A phenylalanine lies among the helices of this target, a bacterial four helix bundle protein, and offers its aromatic ring to a nanobody (VHH).

Target sequence: MNSQKIRNFKNLRIWQESIELVEEIYRITKKFPKEELYGIVNQIRRSAVSLPSNIAEGFVRYHNKEFRQFLFIALASSAEVETQLIVSSKLKYITKQKLDELSENIDKLNRMIMTLIKRL

Starting nanobody: EVQLVESGGGLVQPGGSLRLSCAASGGLSSSDVMGWFRQAPGKEREFVAAILLRNGDSAYADSVKGRFTISADNSKNTAYLQMNSLKPEDTAVYYCAKISGNRNTDWGQGTLVTVSS

Backbone model:
Amino acid sequence: MNSQKIRNFKNLRIWQESIELVEEIYRITKKFPKEELYGIVNQIRRSAVSLPSNIAEGFVRYHNKEFRQFLFIALASSAEVETQLIVSSKLKYITKQKLDELSENIDKLNRMIMTLIKRL
Amino acid sequence: EVQLVESGGGLVQPGGSLRLSCAASGGLSSSDVMGWFRQAPGKEREFVAAILLRNGDSAYADSVKGRFTISADNSKNTAYLQMNSLKPEDTAVYYCAKISGNRNTDWGQGTLVTVSS
Repeated sequence: MNSQKIRNFKNLRIWQESIELVEEIYRITKKFPKEELYGIVNQIRRSAVSLPSNIAEGFVRYHNKEFRQFLFIALASSAEVETQLIVSSKLKYITKQKLDELSENIDKLNRMIMTLIKRL
Repeated sequence: EVQLVESGGGLVQPGGSLRLSCAASGGLSSSDVMGWFRQAPGKEREFVAAILLRNGDSAYADSVKGRFTISADNSKNTAYLQMNSLKPEDTAVYYCAKISGNRNTDWGQGTLVTVSS
């Protein structure tokens, strides 16, 4: 088990929540039309994975100034994901209800990230 | 390519106010984060405020919270920093930044704010 709990990005709620978002994005995009595999499916999955990746990379950089910068990048990535979800809803690939659910989860995640940025 | 131009800096007495503007010539995306940073002589550049353009969520350094307000007007491709209750320690060159999810960060040239009696 990891003996450096405070220094392990896997214990960060923002990392854990972002991983859950990635899992849900992969689950819902499996149902998208096959012609989108190298279109919006590829794009949204890359944007979603960028979120926990930047959180983790910033955390291991050690300095708060660098961590804050990576958290800003994560915020921008989450906005890309939400934009791509809105497009997916307008194209009828996901329901409005699913869009609203995911948008709320993204908003909660963003507020947690902003709170951390403030304390850094 | 986006170019950011800050304006609104100047000399102001303690307790005064200034409003900084950051115009983005290439436009702003709703997925961008806009930020204000500052650098006082002999010090490292430090975070001041940031806003997520998608929904207006914002964050502030503790040293400016309650005195500074960041905002954006996407129709004018401009971010703003309203600075109230200014103190001599707020004296710095203020820089605007546009931060994208692909790690692109664009910086402006800076605008000088001097708070002095």

Positions are counted straight along each chain, without antibody numbering. All structures and binding effects described here are computed, and none has been measured.

That phenylalanine is the target's F72, and the starting binder meets it with V33, F47, A50 and I99. Around it, binder R54 and R103 pair with acidic target residues, and binder E44 with the target's K65. Each round swaps binder residues in the working design, the best one so far, and is compared with it.

## Round 1: position 99

What does I to V at position 99, in CDR3, do?

Result: The swap is predicted to be deleterious and is dropped. I99 packs against the target's F72 and I73. Valine is one carbon shorter and may fill that hydrophobic spot less well, but the variant has no reliable docked structure to confirm this.

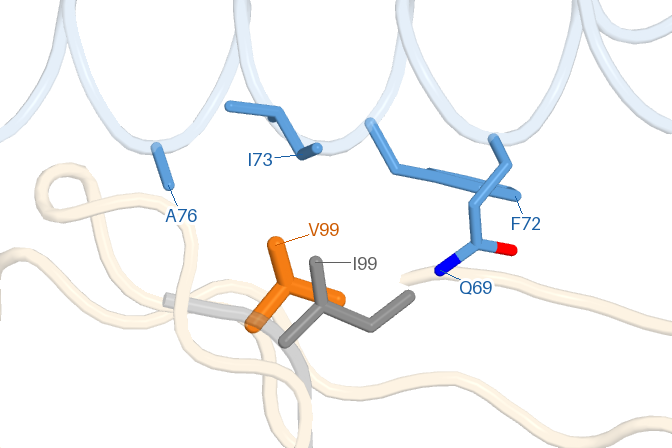
I to V at position 99 near target F72 and I73, with the old side chain gray, the new one orange and target residues blue. Each close-up shows one of several predicted models, with close polar atoms joined by dashes; the text counts only contacts that most of the models share.

## Round 2: positions 56 and 58

How do G to R at position 56 and S to A at position 58, both in CDR2, fare together?

Result: The pair is predicted to be beneficial and enters the working design. Position 56 makes no lasting target contact with either residue. S58 grazes the target's M114, and A58 grazes K118 as well. So small a change does not explain the gain, and neither swap can be credited alone.

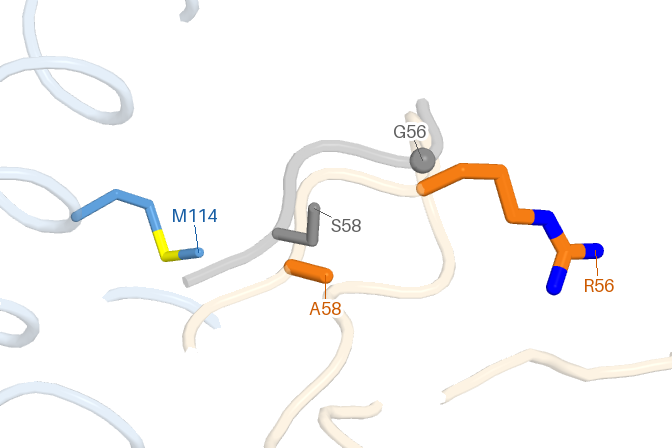
G to R at position 56 and S to A at position 58, with target M114.

## Round 3: position 100

Does S to T at position 100, in CDR3, matter?

Result: The predicted effect is neutral, so serine stays. Both residues only brush the target's I73 and A76, and threonine's extra methyl group finds no further packing.

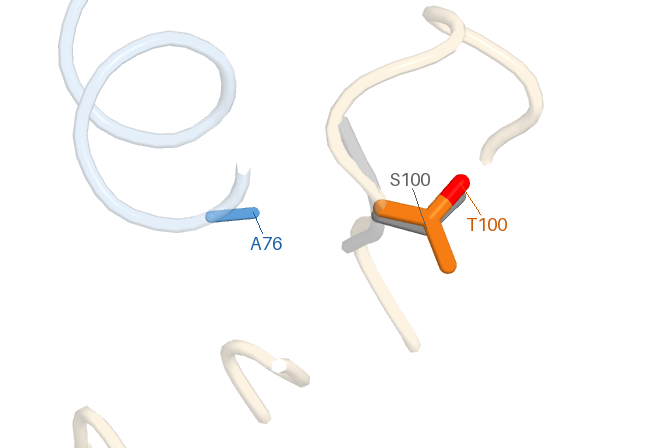
S to T at position 100, with target A76.

## Round 4: positions 54 and 103

What follows from R to P at position 54 and R to G at position 103?

Result: Together they are predicted to be strongly deleterious, and both are discarded. Binder R54 packs on the target's A79 and E82 and forms salt bridges with E82 and D107. Binder R103 pairs with target E57, hydrogen bonds to target N54 and packs on I73. Proline and glycine cannot make these charged contacts, and the variant does not dock convincingly. Perhaps this design has too little other support to spare both arginines.

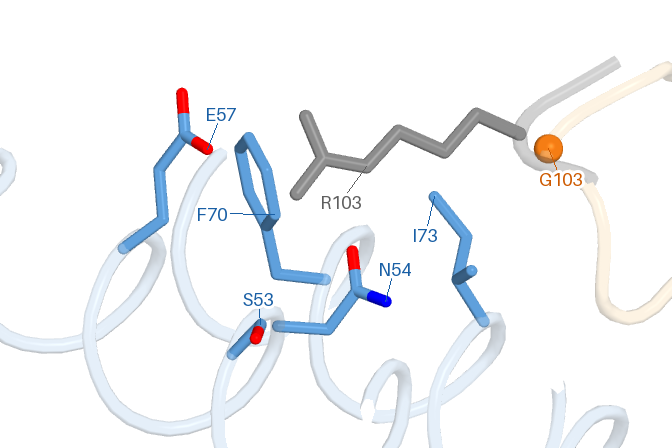
R to G at position 103, with target N54, E57, F70 and I73.

## Round 5: positions 50, 59, 100 and 103

What about A to G at position 50, A to S at position 59, S to I at position 100 and R to L at position 103?

Result: This set is predicted to be highly deleterious and is not kept. Glycine removes the methyl group that binder A50 rests on target F72, and serine adds polarity where A59 packs on target K118. Isoleucine adds bulk near target I73 and A76, while leucine cannot pair with target E57. With no dependable model of the complex, the blame cannot be divided.

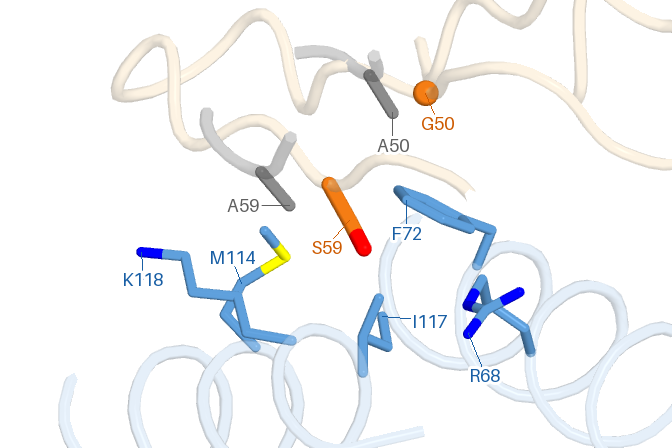
A to G at position 50 and A to S at position 59, with target F72, M114 and K118.

## Round 6: position 57

What changes with D to E at position 57, in CDR2?

Result: The swap is predicted to be neutral, and aspartate remains. Binder D57 lightly touches the target's R111 and M114. Glutamate keeps the charge and, being longer, packs on M114, but that closer contact brings no evident advantage.

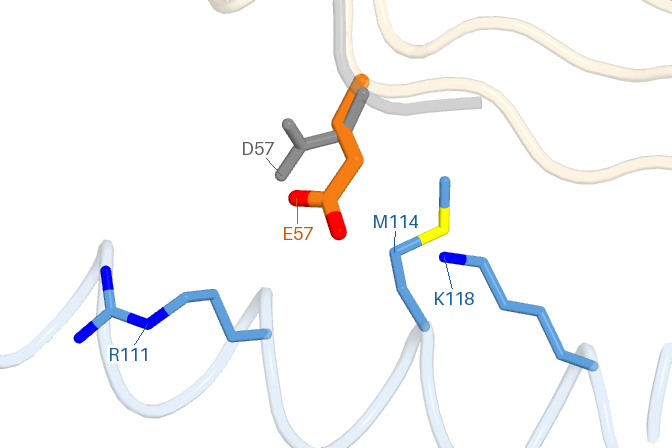
D to E at position 57, with target R111, M114 and K118.

## Round 7: position 105

How does T to Y at position 105, in CDR3, turn out?

Result: Tyrosine is predicted to be beneficial and is carried forward. T105 hydrogen bonds to the target's Q69. Y105 bonds to the backbone of Q69 and also packs on Q69 and I73, so the ring probably helps by covering hydrophobic surface while retaining a polar link. Elsewhere, binder L52 gains packing on target M114 and binder D57 a salt bridge with target K118, while R103 loses its hydrogen bond to target N54.

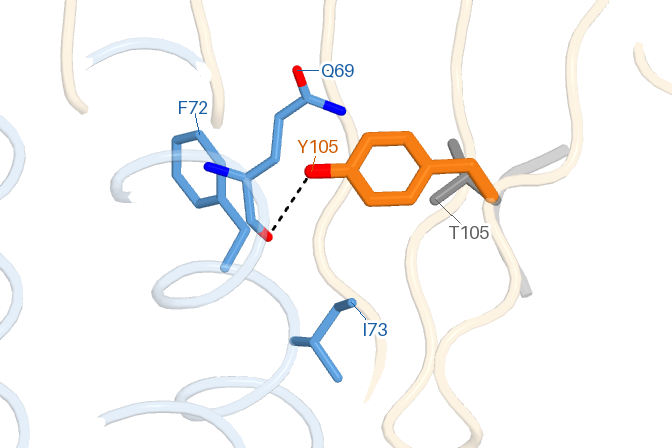
T to Y at position 105, with target Q69, F72 and I73.

## Round 8: position 58

What is the effect of A to F at position 58?

Result: The prediction is deleterious, and alanine is retained. Despite its size, phenylalanine only skims the target's M114 and K118, as alanine does. The neighbouring salt bridge from binder D57 to K118 disappears, which suggests that the ring disturbs the loop without adding useful packing.

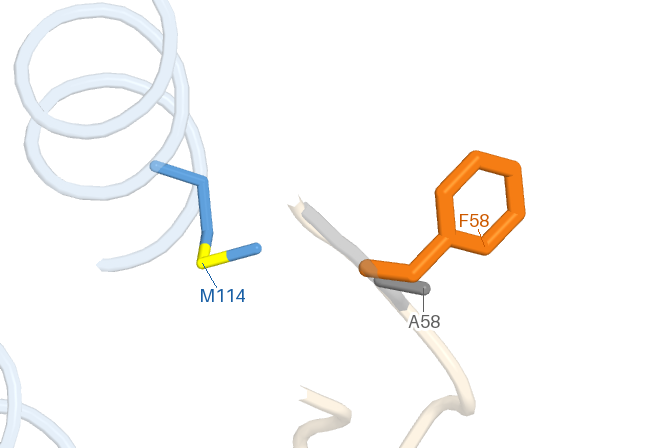
A to F at position 58, with target M114.

## Round 9: positions 30, 31, 57 and 103

What comes of S to G at position 30, S to E at position 31, D to P at position 57 and R to N at position 103?

Result: The combination is predicted to be severely deleterious and is set aside. S30 barely reaches the target, but S31 packs on target A79 and E80, where a glutamate could be repelled. The swaps at binder positions 57 and 103 remove the charges that pair with target K118 and E57. Any of these could contribute, and no trustworthy pose emerges to separate them.

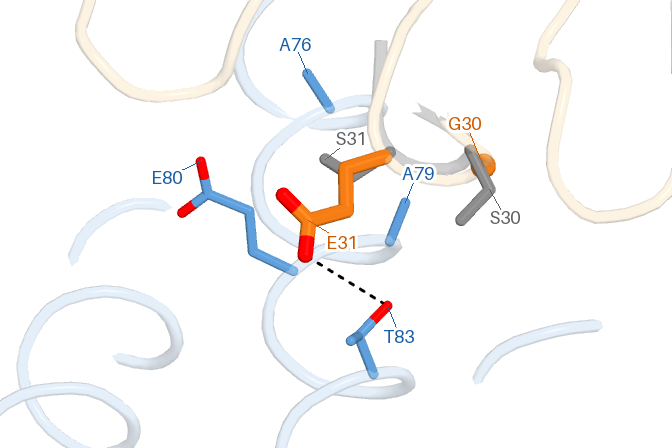
S to G at position 30 and S to E at position 31, with target A79, E80 and T83.

## Round 10: positions 30, 33, 54 and 101

How does the binder respond to S to E at position 30, V to W at position 33, R to N at position 54 and G to F at position 101?

Result: A large deleterious effect is predicted, so none is adopted. Binder V33 packs on target F72 and A76, and the backbone of G101 hydrogen bonds to target S50 and S77. Big rings could crowd both close approaches. The variant also gives up R54's salt bridges and puts an acid near target A79 and T83. Its placement is uncertain, so these causes remain conjecture.

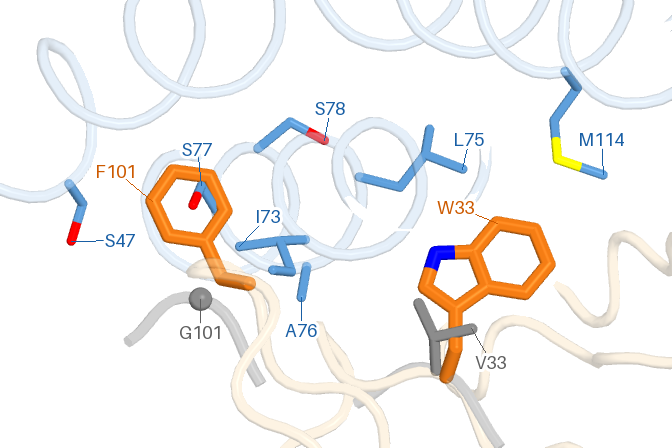
V to W at position 33 and G to F at position 101, laid onto the earlier design's pose, with target I73, L75, A76 and S77.

## Round 11: position 103

What does R to F at position 103 do by itself?

Result: It is predicted to be deleterious, and arginine stays. Phenylalanine preserves the packing on target I73 but loses the salt bridge with target E57. In this design, the ring apparently offers nothing to make up for that loss.

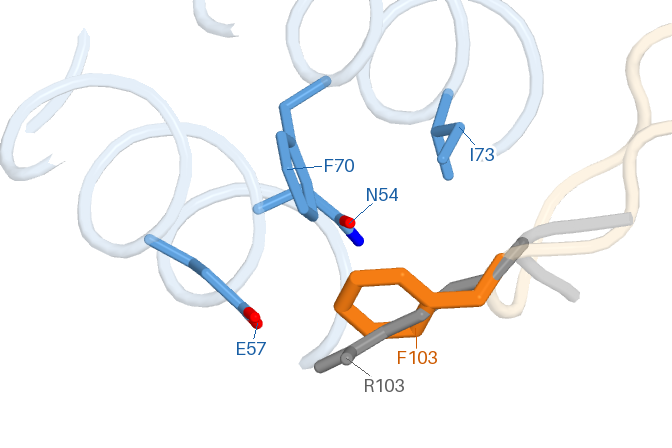
R to F at position 103, with target N54, E57, F70 and I73.

## Round 12: position 32

Does D to Y at position 32, in CDR1, make a difference?

Result: The swap is predicted to be beneficial and joins the working design. Neither residue holds a steady target contact, so the effect seems indirect. Binder S31 gains a hydrogen bond to target T83, while L52 loses its packing on target M114. Tyrosine may reshape the loop, or removing a negative charge may ease its approach to target E80.

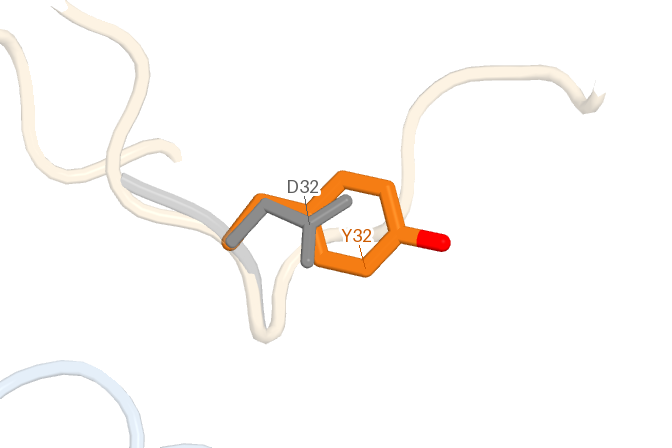
D to Y at position 32, with no target residue close enough to be drawn.

## Round 13: positions 34, 52, 54 and 103

What happens with M to I at position 34, L to F at position 52, R to P at position 54 and R to G at position 103?

Result: The set is predicted to be beneficial, and all four swaps are kept. L52 packs on target L75, and the larger F52 reaches A79 and N110 too. Binder Y32 now packs on target A79 and E80 and hydrogen bonds to T83, taking over from S31. Position 34 stays out of contact. P54 and G103 only graze the target, and the arginines' salt bridges are gone.

Those same two swaps are strongly deleterious in the round 4 prediction. The aromatic residues now at 32, 52 and 105 plausibly make the salt bridges dispensable, though no single swap here can take the credit.

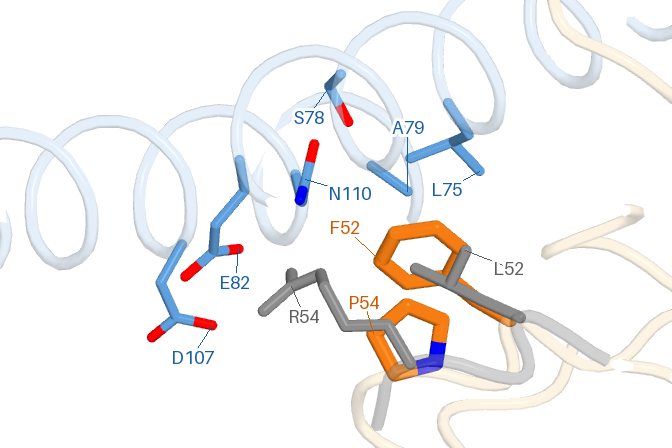
L to F at position 52 and R to P at position 54, with target L75, A79, E82, D107 and N110.

## Round 14: position 100

How does S to G at position 100 compare?

Result: No real change is predicted, and serine is left in place. Glycine has the same faint contact with target I73 and A76. As in round 3, this side chain seems to contribute little.

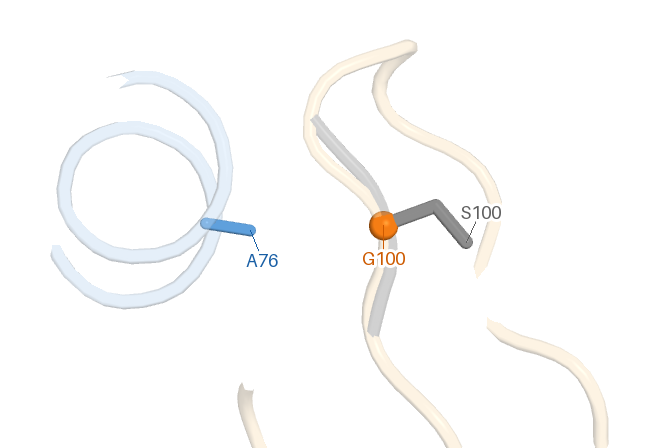
S to G at position 100, with target A76.

## Round 15: positions 32, 34, 58 and 101

What results from Y to N at position 32, I to M at position 34, A to T at position 58 and G to S at position 101?

Result: These swaps are predicted to be deleterious and are not taken up. N32 loses tyrosine's packing on target A76, A79 and E80 and its hydrogen bond to T83. S101 packs on target A76 and S77 and bonds to E80, but glycine's backbone bonds to S50 and S77 vanish. Contacts at binder positions 34 and 58 are unchanged, making 32 and 101 the likelier causes.

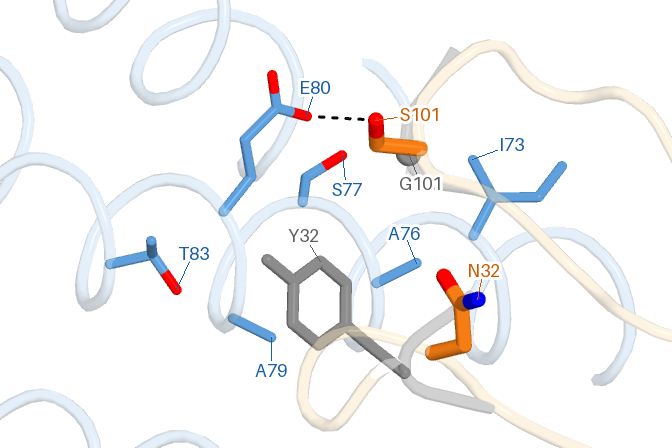
Y to N at position 32 and G to S at position 101, with target A76, S77, E80 and T83.

## Round 16: position 104

What does N to S at position 104, in CDR3, bring?

Result: A neutral outcome is predicted, so asparagine remains. Neither small polar residue engages the target consistently.

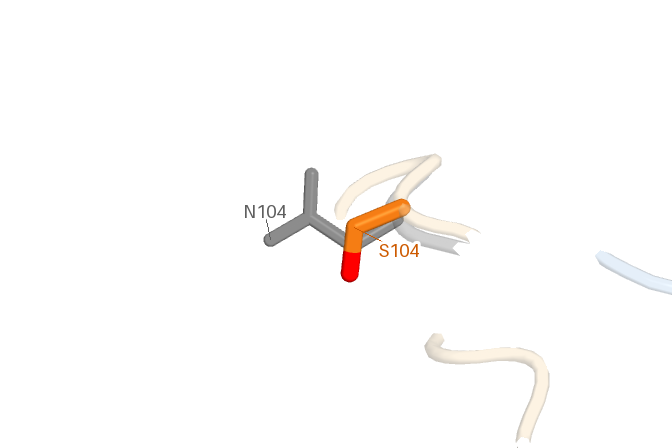
N to S at position 104, with no target residue close enough to be drawn.

## What the target wants

The best design is the one from round 13, predicted to be far better than the start and modelled with a confident interface. It carries the new residues Y32, I34, F52, P54, R56, A58, G103 and Y105.

Final nanobody: EVQLVESGGGLVQPGGSLRLSCAASGGLSSSYVIGWFRQAPGKEREFVAAIFLPNRDAAYADSVKGRFTISADNSKNTAYLQMNSLKPEDTAVYYCAKISGNGNYDWGQGTLVTVSS

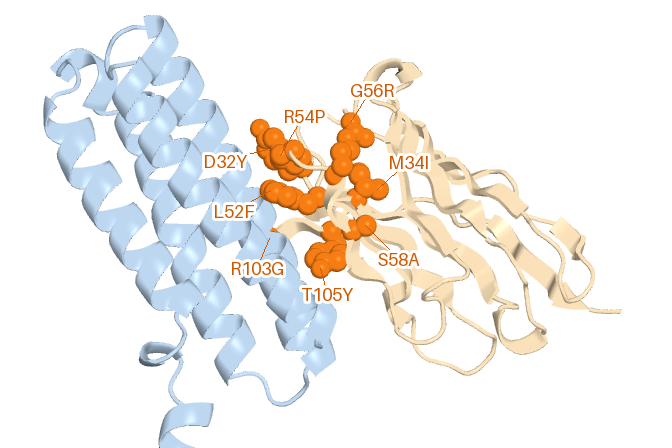
The final complex, with the target pale blue, the binder pale orange and side chains that differ from the start as orange spheres.

The predictions favor a hydrophobic core around target F72, made of binder V33, F47, A50 and I99, with isoleucine preferred to valine at 99. They favor aromatic residues around that core: Y105 on target Q69 and I73, F52 on L75, A79 and N110, and Y32 on A76, A79 and E80 with a hydrogen bond to T83. Glycine appears to suit binder position 101, where its backbone bonds to target S50, S77 and E80. At the edges, acidic binder residues at 44 and 57 pair with target K65 and K118.

Binder positions 100 and 104 tolerate the small residues tried. The predictions argue against phenylalanine at 58 and, less surely because other swaps came along, against bulk at 33 and 101 or an acid at 31. The arginines at 54 and 103 depend on context: giving them up is favored only in the design with aromatic packing at 32, 52 and 105.